# Swapping side chains on a minibinder for single-stranded DNA-binding protein

A phenylalanine on a beta strand of single-stranded DNA-binding protein offers its aromatic ring to a helix of this 70-residue minibinder. All structures here are computed, so read every effect on binding as a prediction rather than a measurement.

Target sequence: MNETLVTVVGNVATQPDFRRTANGSAVAHFRLAATARRWDRGREEWADAHTSFYSVWAWRTLASNVVASVTIGEPLIVRGRLRITSQERDGKRWTSADIDALSLGHDLARGTSAFRRVSQARPLAVEPVRMAGAAARAAAPEPTAADLATR

Starting binder: GILEAFKRVEARLKELGAKEPLQPMQLAIKKQKEYGDASNPLAIAIAFIKQEYPDNEELQEIAKILESLQ

That ring, target Phe53, meets Ile44, Ala47, Phe48 and Gln51 from the binder's helix 3, while helix 2 reaches target Thr14, Gln15, Arg31 and Ile72. Each candidate is made from, and compared with, the best design so far, called the template.

## Candidate 1: E52D

E52D, in helix 3, is expected to hurt badly. Binder Glu52 forms a salt bridge with target Arg31, whereas the aspartate version has no reliable docking position. Aspartate keeps the charge but is one carbon shorter, so lost reach may be responsible.

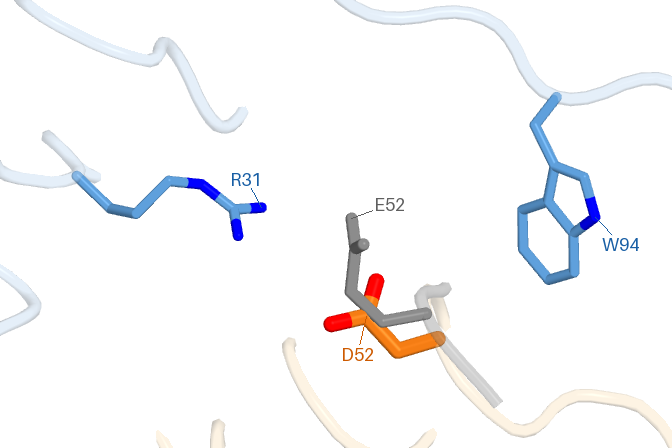
E52D beside target Arg31 and Trp94, with the old side chain gray, the new one orange and target residues blue. The close-ups each come from a single predicted structure, whose polar contacts are dashed; the discussion ignores those that don't recur across predictions.

## Candidate 2: D55E

The loop swap D55E makes little difference in silico, and the template stays. Binder Asp55 rests against target Lys92; glutamate keeps that contact and adds a salt bridge. Surface ion pairs compete with water, which may explain the lack of gain.

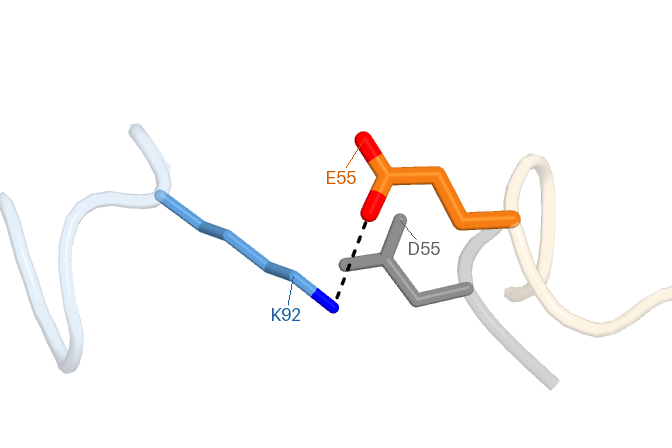
D55E beside target Lys92.

## Candidate 3: E20V and D55S

Together, E20V and D55S greatly underperform in silico. In the template, Glu20 of helix 2 lies against target Thr14 and pairs with Arg31, while binder Asp55 touches target Lys92. The candidate cannot be placed with confidence. Removing acids near positive residues may matter, but neither swap is isolated.

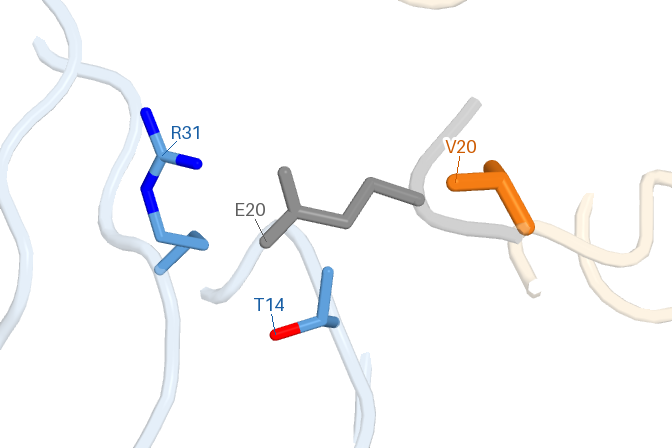
E20V overlaid on the earlier pose, with target Thr14 and Arg31.

## Candidate 4: N40L

N40L, in helix 3, is expected to help greatly and enters the template. Binder Asn40 only grazes target Asn11, whereas leucine settles against it, although binder Ile44 loses contact with target Ala33. A nonpolar side chain probably covers this spot at less cost in displaced water.

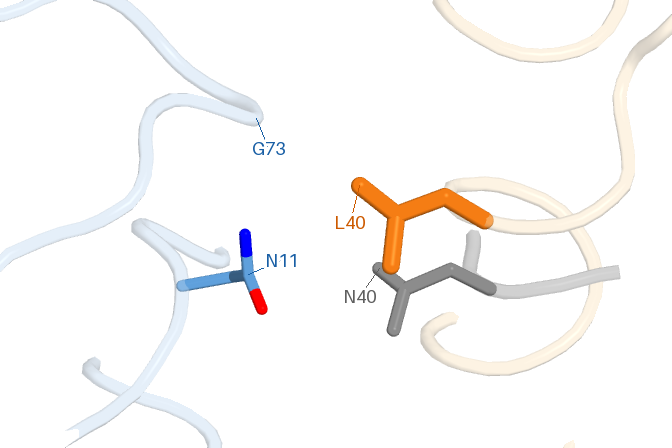
N40L beside target Asn11 and Gly73.

## Candidate 5: L27P

With L27P in helix 2, the binder underperforms severely in silico. Its Leu27 makes a hydrophobic contact with target Ile72, and no dependable pose emerges with proline. Proline has less reach and lacks a backbone hydrogen-bond donor, so it may disturb both contact and helix.

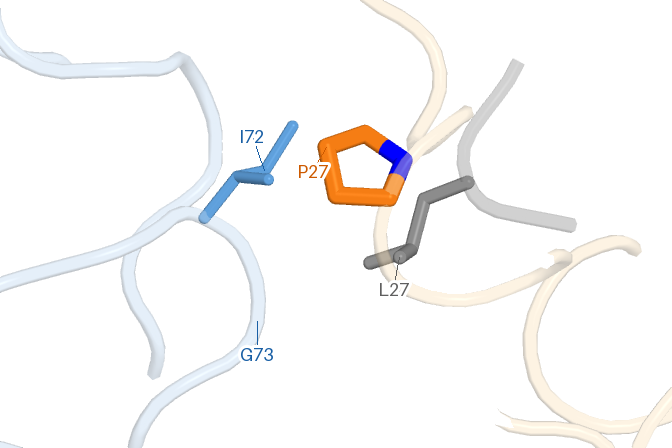
L27P overlaid on the earlier pose, with target Ile72 and Gly73.

## Candidate 6: I44V and E52M

Pairing I44V with E52M in helix 3 is expected to hurt substantially. The template's Ile44 touches target Ala13 and its Glu52 pairs with target Arg31; the candidate's placement is uncertain. Valine trims a packing group and methionine removes a charge, and either could be responsible.

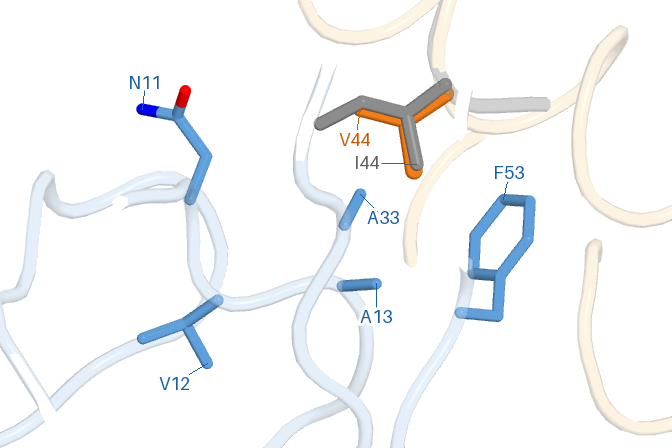
I44V overlaid on the earlier pose, near target Ala13, Ala33 and Phe53.

## Candidate 7: Q23N

Q23N, in helix 2, underperforms by a wide margin in silico. Binder Gln23 leans on target Thr14 and hydrogen-bonds to the Gln15 backbone. Asparagine yields no convincing complex, perhaps because its shorter side chain cannot deliver the amide to a partner fixed in the main chain.

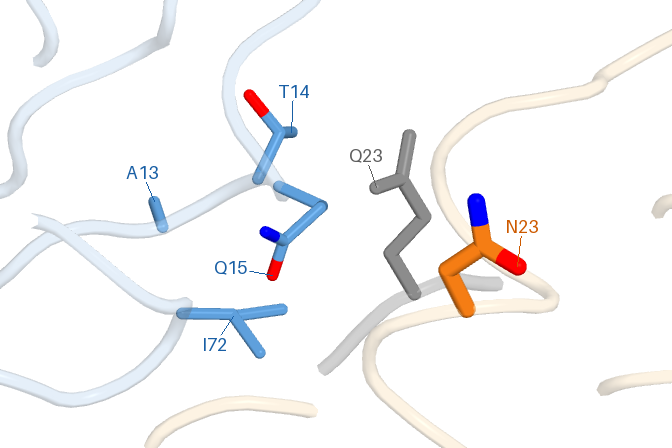
Q23N overlaid on the earlier pose, near target Thr14 and Gln15.

## Candidate 8: F48I

The helix 3 swap F48I is expected to hurt sharply. Binder Phe48 spans target Ala13, Thr14, Arg31 and Phe53, while isoleucine leaves the docking unresolved. A short, branched side chain probably cannot replace a flat ring that suits both aromatic and arginine neighbors.

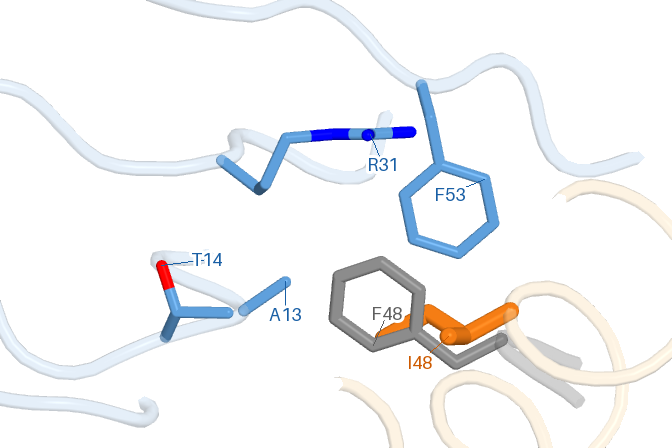
F48I among target Ala13, Thr14, Arg31 and Phe53.

## Candidate 9: E20L and F48I

Combining E20L with F48I gives a candidate that underperforms heavily in silico. The binder gives up the acid paired with target Arg31 and the ring against target Phe53, and no trustworthy pose results. F48I is already damaging alone, so this says little about leucine at position 20.

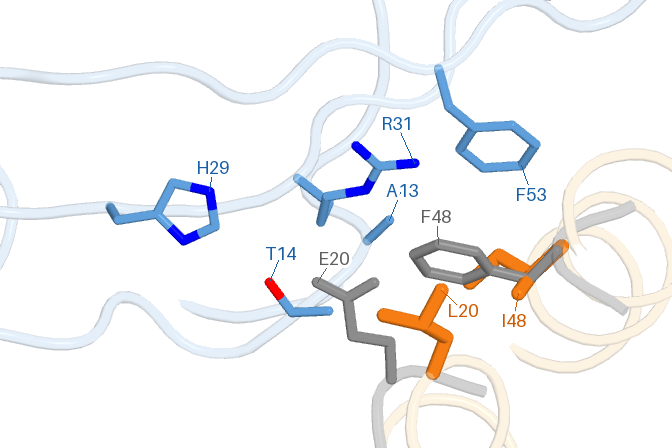
F48I and E20L near target Thr14, Arg31 and Phe53.

## Candidate 10: E20T and A43R

E20T with A43R outperforms the template in silico, and both swaps carry forward. Binder Thr20 loses glutamate's salt bridge and only brushes target Thr14 and Arg31. In helix 3, where Ala43 has no lasting contact, arginine forms a salt bridge with target Asp48. The new pair plausibly outweighs the old, though neither swap can be credited alone.

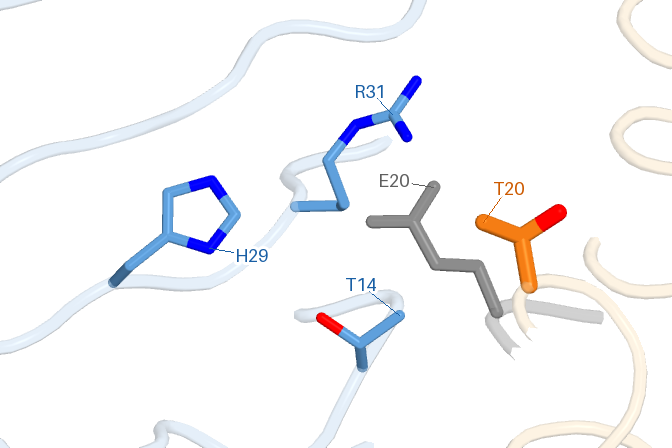
E20T beside target Thr14, His29 and Arg31.

## Candidate 11: P24Q

P24Q, in helix 2, is expected to help and joins the template. Binder Pro24 touches target Ile72; glutamine instead lies against target Ala13 and hydrogen-bonds to its backbone. The binder shifts, bringing its Thr20 onto target Thr14, while its Leu40 leaves target Asn11 and its Ile44 and Phe48 leave Ala13. The new hydrogen bond, which proline's side chain cannot make, may help offset those losses.

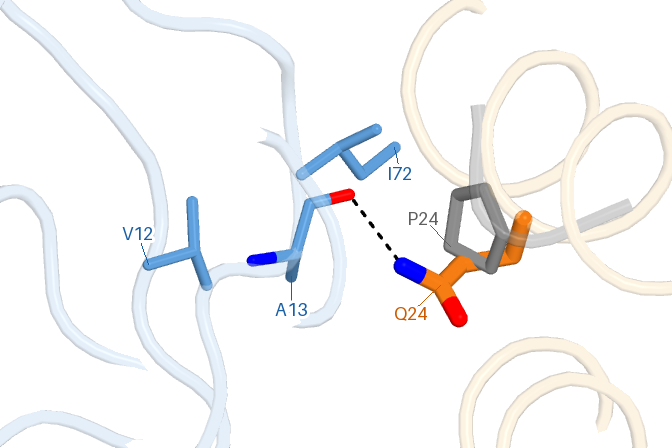
P24Q with the old binder overlaid on the new pose, beside target Val12, Ala13 and Ile72.

## Candidate 12: Q51S

Q51S, in helix 3, comes out about level in silico and is not adopted. Binder Gln51 hydrogen-bonds to the backbone of target Thr51 and touches Phe53; serine keeps only the ring contact. This particular hydrogen bond therefore seems dispensable.

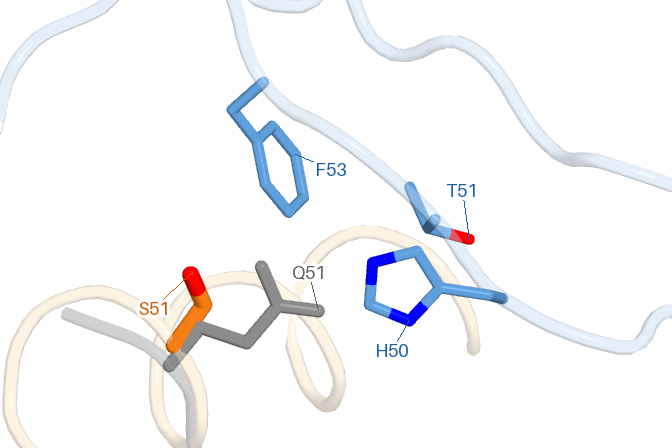
Q51S beside target His50, Thr51 and Phe53.

## Candidate 13: F48M

With F48M, the binder underperforms in silico. Its Phe48 now sits against target Arg31 and Phe53; methionine keeps Phe53 but exchanges Arg31 for Ala13. The pose moves, restoring binder Leu40's contact with target Asn11 and binder Glu52's salt bridge to Arg31, which the template by now lacks. These gains apparently cannot replace the ring.

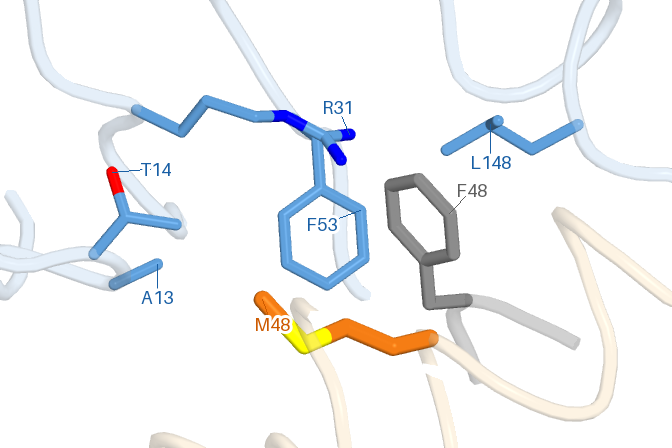
F48M near target Ala13, Arg31 and Phe53.

## Candidate 14: F48L

F48L is expected to hurt. Leucine retains phenylalanine's contact with target Phe53 but not with Arg31. Binder Glu52 regains its bridge to Arg31, while binder Gln24 stops packing against target Ala13. Hydrophobicity alone seems insufficient here, suggesting that the ring's breadth matters.

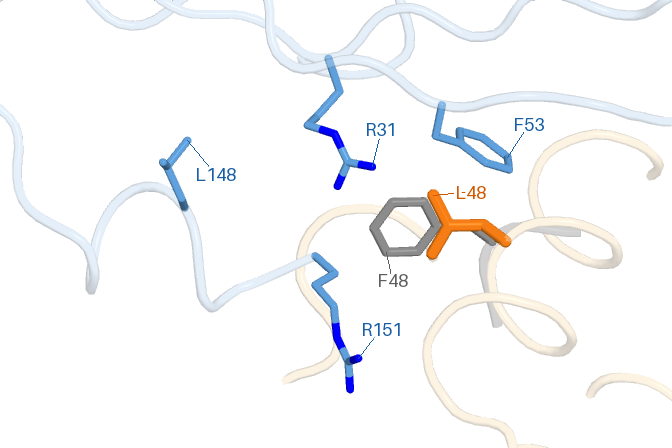
F48L beside target Arg31, Phe53, Leu148 and Arg151.

## Candidate 15: Q24K and F48L

In silico, Q24K plus F48L underperforms drastically. The template's Gln24 bonds to the backbone of target Ala13, and its Phe48 meets target Arg31 and Phe53; the candidate finds no reliable pose. The drop exceeds that of F48L alone, suggesting that lysine adds harm, perhaps by replacing the amide poorly.

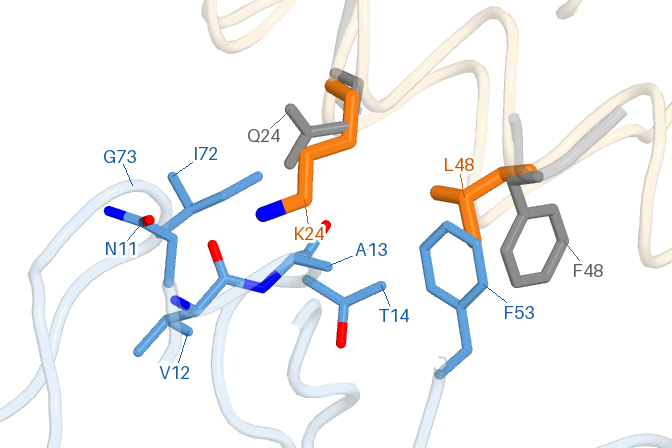
Q24K and F48L overlaid on the earlier pose, near target Ala13, Phe53 and Ile72.

## Candidate 16: L27M

L27M is expected to hurt a great deal. Binder Leu27 nestles against target Ile72, which methionine scarcely contacts. As the binder shifts, its Gln23 loses target Thr14 and the Gln15 backbone bond, and its Gln24 stops packing against target Ala13. Leucine's branched shape may help position helix 2 as a whole.

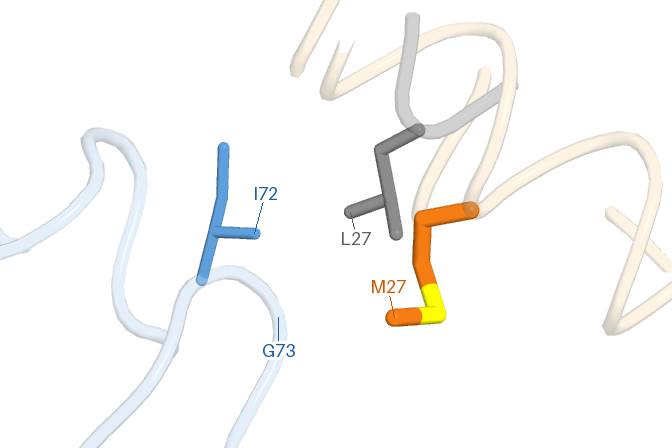
L27M beside target Ile72 and Gly73.

## The resulting design

Candidate 11 is the best overall, carrying E20T, P24Q, N40L and A43R. It far outperforms the starting binder in silico, and its interface is predicted with confidence.

Final binder: GILEAFKRVEARLKELGAKTPLQQMQLAIKKQKEYGDASLPLRIAIAFIKQEYPDNEELQEIAKILESLQ

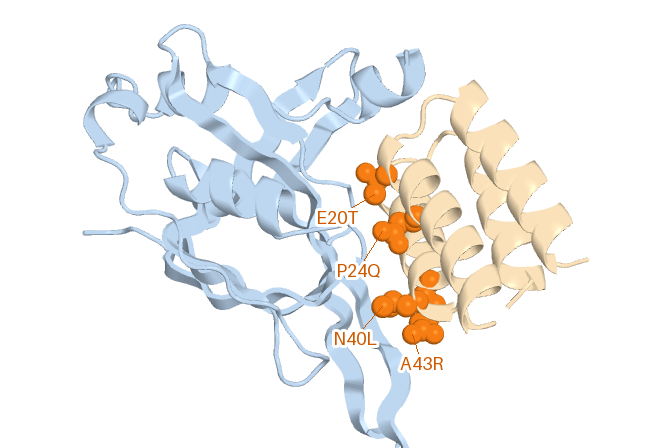
The final complex, with the target pale blue, the binder pale orange and side chains that differ from the start as orange spheres.

## What this target wants

On binder helix 3, the predictions favor an aromatic Phe48 against target Arg31 and Phe53, with nonpolar binder residues Ile44 and Ala47 also meeting the target's ring. Leucine is favored over asparagine at 40, although its contact with target Asn11 does not persist. Binder Arg43, paired with target Asp48, is favored in combination with threonine at 20.

On helix 2, they favor leucine at 27 against target Ile72, and glutamines at 23 and 24 whose amides reach the target backbone at Gln15 and Ala13. Binder positions 51 and 55 look more forgiving, accepting serine and glutamate respectively.

The predictions argue against replacing the binder's Phe48 with isoleucine, leucine or methionine, putting proline or methionine at 27, or shortening its Gln23. Shortening Glu52 is also disfavored in the starting binder, though its salt bridge is absent from the final model. Reach and shape appear to matter as much as chemical class, so even a conservative swap can be costly.